# Shaping an antibody interface with a bS18 N-acetyltransferase

The starting design is an antibody Fv that sits against strands, loops and a helix of its target, the [ribosomal protein bS18]-alanine N-acetyltransferase from Alphaproteobacteria. All structures and outcomes described here are computed predictions, plausible but untested by experiment.

Target sequence: MRLEVLHIAHSEMIAHLHKESFDENWSIQAFADLVGLPATFGFMAHLQDQPAGFILCQGDEVEAEIITIATSPDFRRQGLAKALLRQACEKTKRMFLEVDEMNKGAIVFYKTMGFSQIARRKNYYTHSKAPKTDALVMERKND

Starting design: VH: QVQLVQSGAEVKKPGASVKVSCKAFGLISLLLLTHWVRQAPGQGLEWVGWIKPATGNTNYAQKFQGRVTMTRDTSISTAYMELSRLRSDDTAVYYCARETLTTGALIIWGQGTMVTVSS VL: DIQMTQSPSSVSASVGDRVTIACRASESIGNKLNWYQQRPGKAPQLLIYAASNLQSGVPSRFSGSGSGTDFTLTINSLQPEDFATYYCQQNYNGTYTFGGGTKLEIK

Structure prediction before any mutation:
């Protein structure tokens, strides 16, 4: 597994990885614009010389938030999300995220990685043909 | 430090539409909501709605549902609020505001945009 | 939408006075109540979040209390800069309803 700093040239690769993981997809240009923003940082993970996952964050050395994290379905259970998250958390003293209350797998993962819930936003996520769900706001304090 | 700068004052006739912009300078969270709040002359604050910049998801106050559209362009760190079928009682200062992560309280406010609707 | 009722609509007071402003929600909102100060011609500024927590930089003469449906903003020992309009606001259910405001005037 090789990690590298996220660069604007990765925009097509990360748009593809994101599309594989989420119903909503962002264009290659949207990712290029995000990566080009001040204080955006992130990492690309490669496995077997292939793009396998990424994490995109925004913030500084005091506080940052995870904008999105995605791993390829082809490389699941290889510790990619764990490695990406650890690397990103080394860049800041406090890392934040929001997660849908219904995403039990992600919540368990973040708790295992040292995140704890610090807030709940009611009726935050809108779903077609389903009731709104709450967002959990989670924080990890890093050394 | 984050600063929100809004577009200039607008004068519109009843039935028209207005689109107000709110540009963020400094670090802006794409996960934190951008809110729009208005204040008619001599009146209190009224919440219009919010947009999540990262996803474009919105939630509007019931009063404005069907007349307001909130959008954003992350490439230029700008949020927009468009209000259609304007009436004279839509005359107000329109603020954008950014919430805090942990509480959702509105900590950073734009300078306001005066929208005047008159015949 | 949750309705927020603020009282009084205005109050006259002198420098040094203690002033209390009330806010009532139409249903229980836990502690999801914020207080804002607005001076004439200016955007609002956050004073108190989550019912009782002072925002950084807010003087300790401001305090908030309450939970559920009844909330109070208290200003001890009024200063000249405190004459402004105060708003409560709920953020309980994904909407952000404001109270009608309380104008604090110098007597």
């Amino acid at each position: 597994m090789r990690l590298e700093v996220l660069h604007i040239a990765h925009s097509e690769m990360i748009a593809h990885l994101h599309k594989e993981s989420f119903d909503e997809n962002w264009s290659i240009q949207a990712f290029a614009d995000l990566v080009g923003l001040p204080a955006t940082f992130g990492f690309m993970a490669h496995l077997q010389d292939q793009p396998a996952g990424f994490i995109l964050c925004q913030g500084d050395e005091v506080e940052a938030e995870i904008i999105t994290i995605a791993t390829s379905p082809d490389f699941r259970r290889q510790g990619l999300a764990k490695a990406l998250l650890r690397q990103a958390c080394e860049k800041t003293k406090r890392m934040f995220l929001e997660v849908d209350e219904m995403n039990k797998g992600a919540i368990v993962f973040y708790k295992t990685m040292g995140f704890s819930q610090i807030a709940r936003r009611k009726n935050y996520y809108t779903h077609s043909k389903a009731p709104k769900t709450d967002a959990l706001v989670m924080e990890r304090k890093n050394d | 430090q984050v600063q929100l700068v809004q577009s200039g004052a607008e004068v519109k006739k009843p039935g028209a539409s207005v689109k107000v912009s709110c540009k963020a300078f400094g670090l802006i969270s794409l996960l934190l909501l951008t809110h729009w709040v208005r204040q008619a002359p001599g009146q209190g604050l009224e919440w219009v709605g919010w947009i999540k910049p990262a996803t474009g998801n919105t939630n509007y106050a019931q009063k404005f549902q069907g007349r307001v559209t909130m959008t954003r362009d992350t490439s230029i760190s700008t949020a927009y609020m468009e209000l259609s079928r304007l009436r004279s009682d839509d005359t107000a200062v329109y603020y954008c505001a950014r919430e805090t992560l942990t509480t959702g309280a509105l900590i950073i406010w734009g300078q306001g945009t005066m929208v005047t609707v008159s015949s | 939408d949750i309705q927020m009722t603020q009282s009084p609509s205005s109050v006259s007071a002198s420098v040094g006075d203690r002033v209390t402003i009330a806010c009532r929600a139409s249903e229980s909102i836990g502690n999801k109540l914020n207080w804002y100060q607005q001076r004439p011609g200016k955007a609002p500024q956050l004073l108190i979040y989550a019912a009782s927590n002072l925002q950084s930089g807010v003087p300790s003469r401001f305090s908030g209390s309450g939970s559920g449906t009844d909330f109070t903003l208290t200003i001890n020992s009024l200063q000249p800069e405190d004459f402004a309009t105060y708003y409560c606001q709920q953020n309980y259910n994904g909407t952000y309803t404001f109270g009608g405001g309380t104008k604090l005037e110098i007597k």

Residues are numbered sequentially along each chain, not by an antibody scheme. In CDR-H1, heavy-chain Leu30, Leu31 and Leu33 rest against target Leu34, Glu65 and Tyr124, respectively. Heavy-chain Trp50 and Lys52 in CDR-H2 also meet that tyrosine, and the lysine forms a salt bridge with target Glu98.

In CDR-H3, heavy-chain Glu99 pairs with target Arg121, while heavy-chain Leu101 and Thr102 cover target Phe96, Val137 and Ile118. Light-chain Tyr92 and Asn93 hydrogen-bond to target Lys122 and Asn123.

## CDR-H3, CDR-H1 and the neighboring light chain

Trial 1 models heavy-chain E99W, which appears to impair binding severely. The original glutamate forms a salt bridge with target Arg121, whereas the variant cannot be placed reliably on the target. Exchanging the arginine's charge partner for a bulky, neutral ring is a likely cause. The starting design remains the current lead.

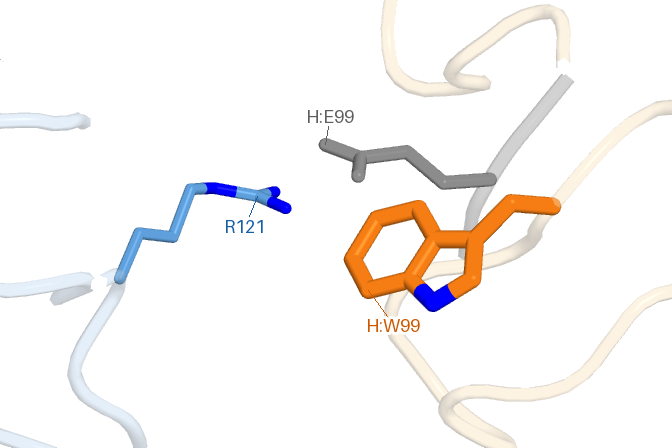
Heavy-chain E99W beside target Arg121, with the old side chain in gray, the new one in orange and the target in blue. In every panel, a dashed line is a polar contact in that particular model; some don't hold up in repeat predictions, and the text doesn't count them.

With heavy-chain I28V in trial 2, the complex is predicted to stay about as stable as before. Isoleucine and valine both only graze target Gln58, so the missing methylene probably matters little. Heavy-chain Leu27 gains a contact with target Ala39, but the substitution is not carried forward.

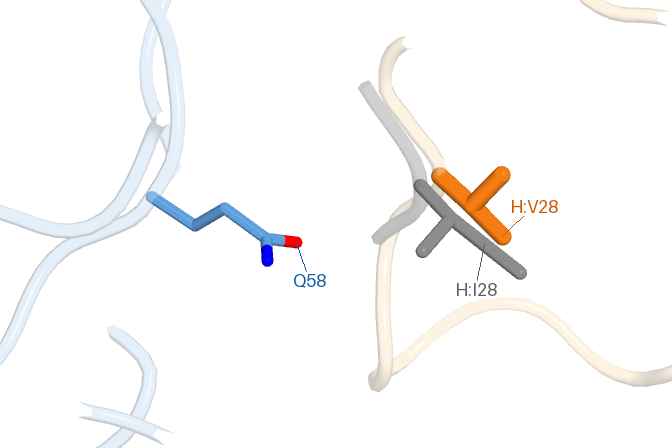
Heavy-chain I28V beside target Gln58.

Trial 3 combines heavy-chain L33W with light-chain G94Y, and the predicted effect is to reduce binding relative to the current lead. Beforehand, the leucine lies against target Tyr124 and the glycine brushes target Lys122. The variant has no dependable modeled arrangement. Either new ring might crowd this target loop, but their effects cannot be separated, and neither is kept.

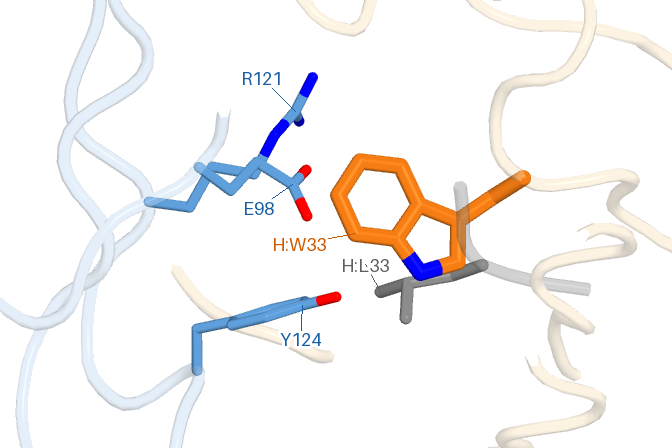
Heavy-chain L33W with target Glu98, Arg121 and Tyr124.

For heavy-chain T102F in trial 4, the computed strength of binding shrinks. Threonine sits against target Ile118, while the placement of phenylalanine is uncertain. The neighborhood is partly hydrophobic but may lack room for a ring. Threonine stays.

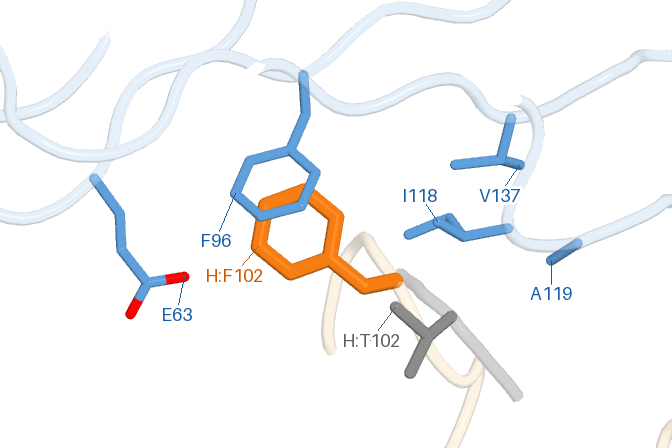
Heavy-chain T102F with target Glu63, Phe96, Ile118, Ala119 and Val137.

For heavy-chain L31V in trial 5, the model expects binding to fall. Leucine lies along target Glu65, and the valine variant gives no trustworthy geometry for comparison. Valine is shorter and branches closer to the backbone, so it may fail to reach the same surface. Leucine is retained.

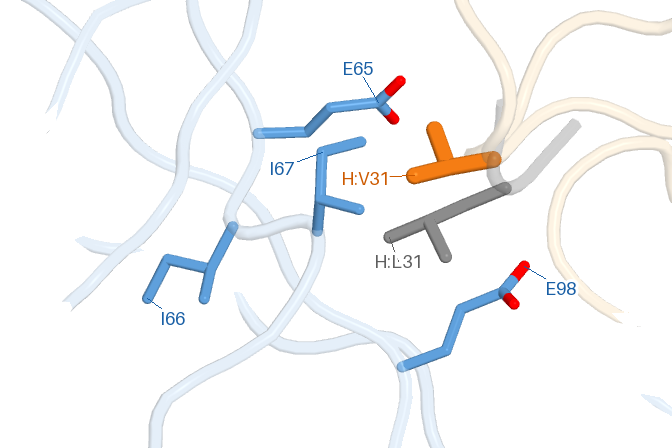
Heavy-chain L31V laid onto the earlier design's pose, with target Glu65, Ile66, Ile67 and Glu98.

## CDR-H1 along the target's strands

With heavy-chain L32A in place in trial 6, the antibody is predicted to bind far better. The leucine has no consistent target contact, and alanine only skims target Arg121, so the larger changes lie elsewhere. The backbone of heavy-chain Leu30 now hydrogen-bonds to target Glu65, heavy-chain Leu31 reaches target Leu97, and light-chain Tyr96 hydrogen-bonds to target Tyr124.

In exchange, heavy-chain Leu30 leaves target Leu34, and heavy-chain Leu101 leaves target Phe96. A reasonable inference is that the smaller side chain lets CDR-H1 settle against the strands: a residue can matter through how it positions its neighbors. This variant becomes the current lead.

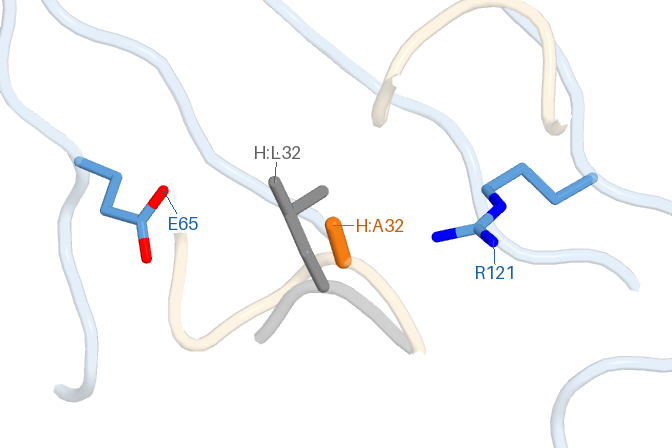
Heavy-chain L32A with target Glu65 and Arg121.

Trial 7 models heavy-chain L27Y, which appears to impair binding. Leucine contacts target Gln58. Tyrosine keeps that contact, extends to target Ala39 and Gly59, and hydrogen-bonds to the glutamine's backbone. However, the backbone of heavy-chain Ile28 loses its own hydrogen bond to target Gln58, which may outweigh the added surface. The current lead is unchanged.

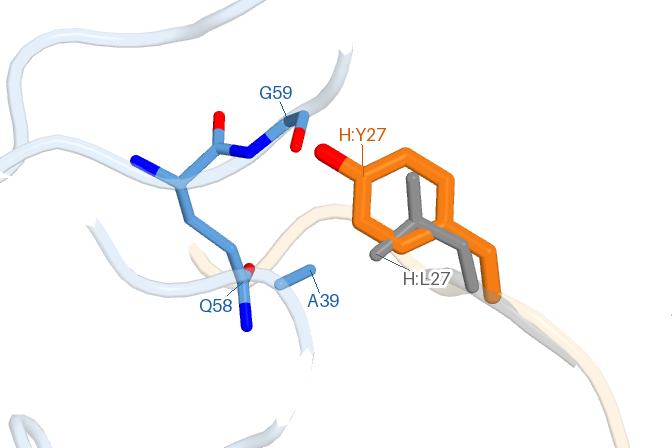
Heavy-chain L27Y with target Ala39, Gln58 and Gly59.

## Around the target's Tyr124 loop

Owing to heavy-chain L33N and T55D together in trial 8, the modeled complex strengthens. Heavy-chain Leu33 rests against target Arg121 and Tyr124; asparagine keeps the tyrosine contact and adds a hydrogen bond to it, as suits a partner that is both aromatic and polar. Heavy-chain Thr55 only grazes target Glu24 and Trp26, whereas aspartate lies against the tryptophan, at the price of bringing a negative charge near the glutamate.

Heavy-chain Lys52 also gains contact with target Tyr124, and heavy-chain Asn59 hydrogen-bonds to target Lys132, while light-chain Tyr96 loses its bond to target Tyr124. Both substitutions enter the current lead, and neither can be credited alone.

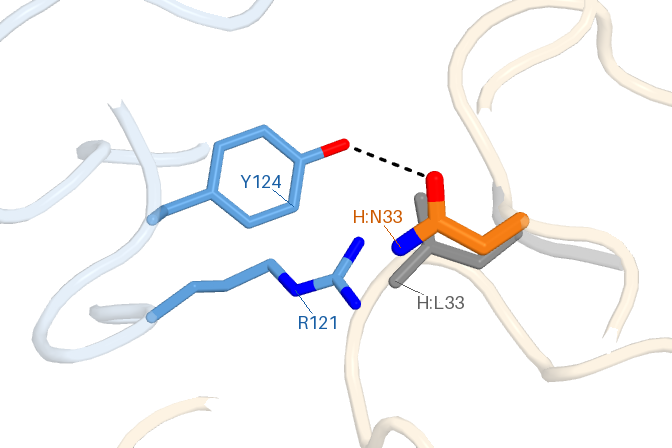
Heavy-chain L33N with target Arg121 and Tyr124.

Trial 9 introduces heavy-chain L31W and W50Y, whose predicted effect is to reduce binding sharply. The leucine contacts target Glu65 and Leu97 and bonds through its backbone to target Tyr124. Its replacement instead meets target Glu65 and Glu98 and hydrogen-bonds to the backbone of target Ile66. At heavy-chain position 50, packing against target Tyr124 gives way to a hydrogen bond with that residue's backbone.

Farther away, heavy-chain Asp55 leaves target Trp26, and light-chain Asn93 loses its bond to target Asn123. Such scattered losses suggest that the whole interface shifts. The pair is dropped.

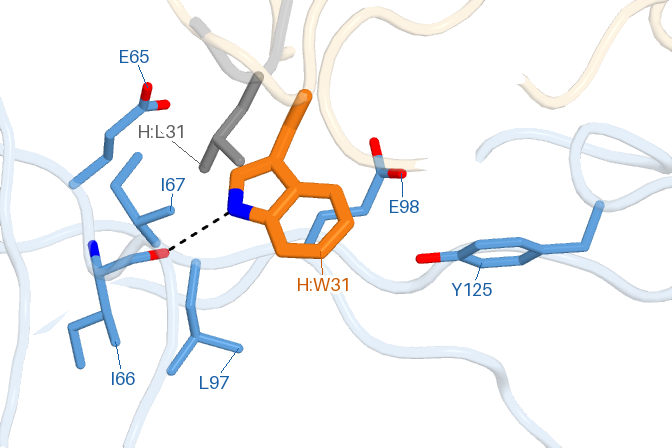
Heavy-chain L31W with target Glu65, Ile66, Ile67, Leu97, Glu98 and Tyr125.

For light-chain N93Y and Y96Q in trial 10, the computed strength of binding persists at about the same level. Light-chain position 93 trades a backbone hydrogen bond to target Asn123 for packing against target Lys122 and Asn123. Neither residue at light-chain position 96 engages the target consistently. Elsewhere, heavy-chain Thr102 reaches target Phe96 and light-chain Tyr92 gains a backbone bond to target Lys122, while heavy-chain Lys52 leaves target Tyr124. Gains and losses seem to cancel, and the current lead stands.

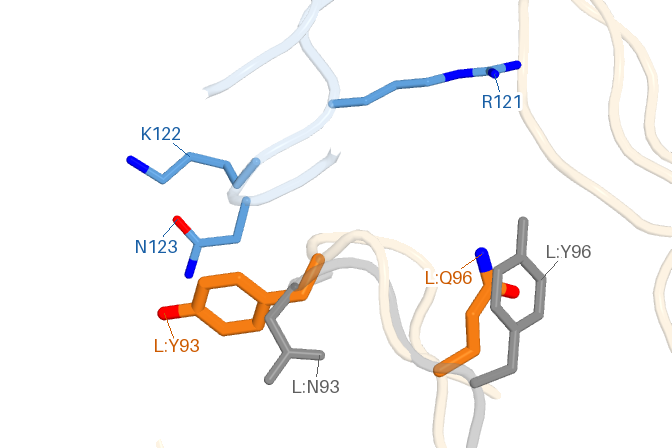
Light-chain N93Y and Y96Q with target Arg121, Lys122 and Asn123.

## Across the heavy-chain loops

For heavy-chain L27Y, now made on the updated lead in trial 11, the model expects binding to fall. Tyrosine again extends the contact from target Gln58 to Ala39 and Gly59, and heavy-chain Ile28 again loses its backbone bond to target Gln58. The same loss in both backgrounds supports the inference that this bond is worth more than the extra packing. Leucine stays.

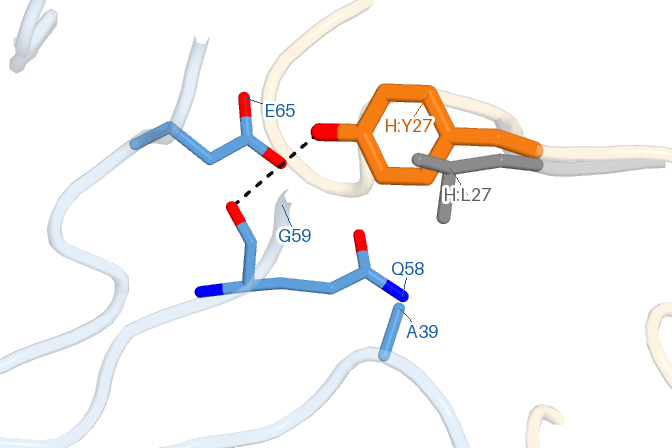
Heavy-chain L27Y with target Ala39, Gln58, Gly59 and Glu65.

With heavy-chain N33L and A54Y in place in trial 12, the antibody is predicted to bind less well. Restoring leucine keeps the contact with target Tyr124 but removes the hydrogen bond. The alanine only brushes target Trp26, Leu34 and Ile67, whereas tyrosine lies against target Trp26 and Ile67 and hydrogen-bonds to target His18 and, through its backbone, Trp26.

Meanwhile, CDR-H1 regains target Leu34 but loses its backbone bonds to target Gln58 and Glu65 and its contact with target Leu97. The pair may pull this loop off the strands, and it is not kept.

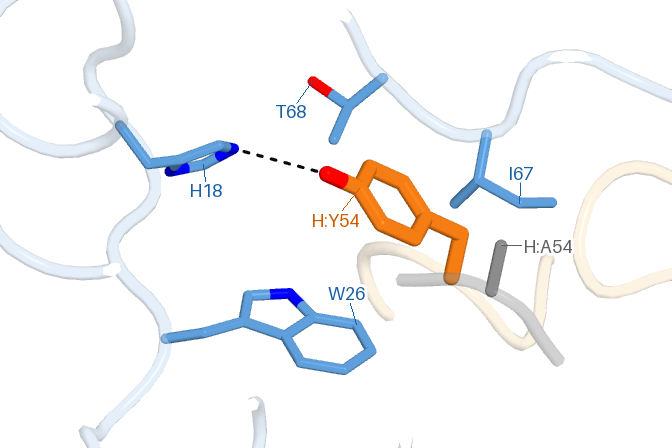
Heavy-chain A54Y with target His18, Trp26, Ile67 and Thr68.

Trial 13 models heavy-chain S29R and L31H, which together appear to impair binding greatly. Serine's hydrogen bond to target Glu65 gives way to an arginine that forms a salt bridge with target Glu63 and contacts target Phe96. Histidine hydrogen-bonds to target Glu65 and meets target Ile67 and Glu98, but lacks leucine's contact with target Leu97 and backbone bond to target Tyr124. Heavy-chain Ile28 and Asp55 also lose their holds on target Gln58 and Trp26. The new polar contacts apparently cannot repay the disturbed fit, so both substitutions are set aside.

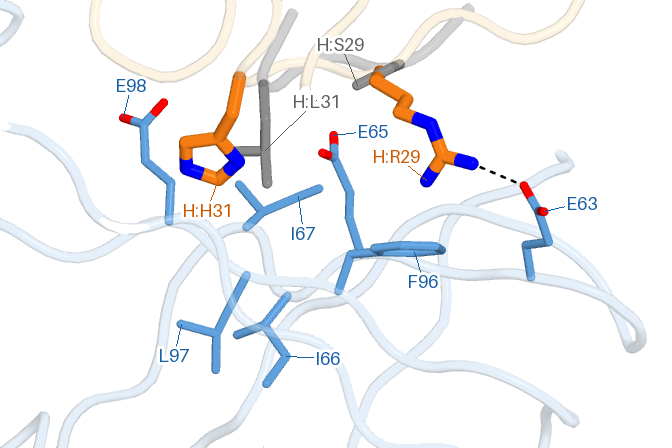
Heavy-chain S29R and L31H with target Glu63, Glu65, Ile67, Phe96, Leu97 and Glu98.

Owing to heavy-chain N57Y and E99D in trial 14, the complex is predicted to strengthen. The asparagine scarcely reaches target Glu24, whereas tyrosine rests against target Tyr125 and hydrogen-bonds to the backbone of target Thr126, making use of both its aromatic and its polar character. Aspartate preserves the salt bridge to target Arg121 with a shorter side chain.

Heavy-chain Lys52 exchanges its contact with target Tyr124 for a hydrogen bond to target Tyr125. Heavy-chain Leu27 and Thr102 pick up target Ala39 and Ala119, while heavy-chain Asn59 releases target Lys132. The new tyrosine offers a plausible explanation, although the trial does not isolate it. Both substitutions are carried forward.

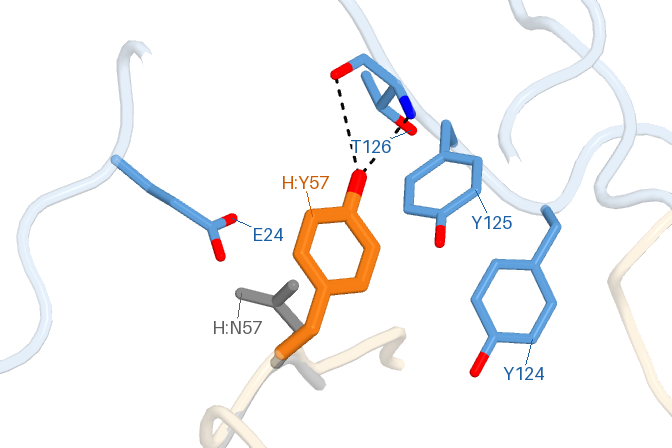
Heavy-chain N57Y with target Glu24, Tyr124, Tyr125 and Thr126.

## The interface as a whole

The best design overall is the trial 14 variant, which carries heavy-chain L32A, L33N, T55D, N57Y and E99D with an unchanged light chain. Its interface is modeled with confidence, and it is predicted to bind far better than the start.

Final design: VH: QVQLVQSGAEVKKPGASVKVSCKAFGLISLLANTHWVRQAPGQGLEWVGWIKPADGYTNYAQKFQGRVTMTRDTSISTAYMELSRLRSDDTAVYYCARDTLTTGALIIWGQGTMVTVSS VL: DIQMTQSPSSVSASVGDRVTIACRASESIGNKLNWYQQRPGKAPQLLIYAASNLQSGVPSRFSGSGSGTDFTLTINSLQPEDFATYYCQQNYNGTYTFGGGTKLEIK

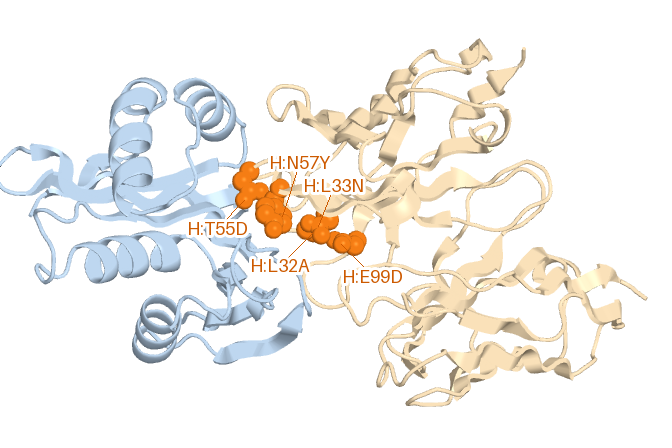
The final complex, with the target in pale blue, the antibody in pale orange and the side chains that differ from the start as orange spheres.

The predictions favor a CDR-H1 seated against the target's strands, with the backbones of heavy-chain Ile28 and Leu30 bonded to target Gln58 and Glu65. That fit goes with leucine at heavy-chain positions 27 and 31, serine at 29 and, most clearly, a small alanine at 32.

Around target Tyr124 and Tyr125, they favor a mixture of rings and hydrogen-bonding groups: heavy-chain Asn33, Trp50, Tyr57 and Lys52, which also pairs with target Glu98. Target Arg121 calls for an acidic side chain at heavy-chain position 99. Heavy-chain Leu101 and Thr102 cover target Val137 and Ile118, heavy-chain Asp55 meets target Trp26, and light-chain Tyr92 and Gly94 hold target Lys122. The support for the new residues at heavy-chain positions 33, 55, 57 and 99 comes only from paired substitutions.

The predictions argue against replacing heavy-chain Leu31 and against the aromatic residues tried at heavy-chain positions 27, 99 and 102. Less certainly, they disfavor rings at heavy-chain positions 33 and 54 and light-chain position 94. Against this target, added side-chain contacts are not expected to help when they cost CDR-H1 its backbone hydrogen bonds to the strands.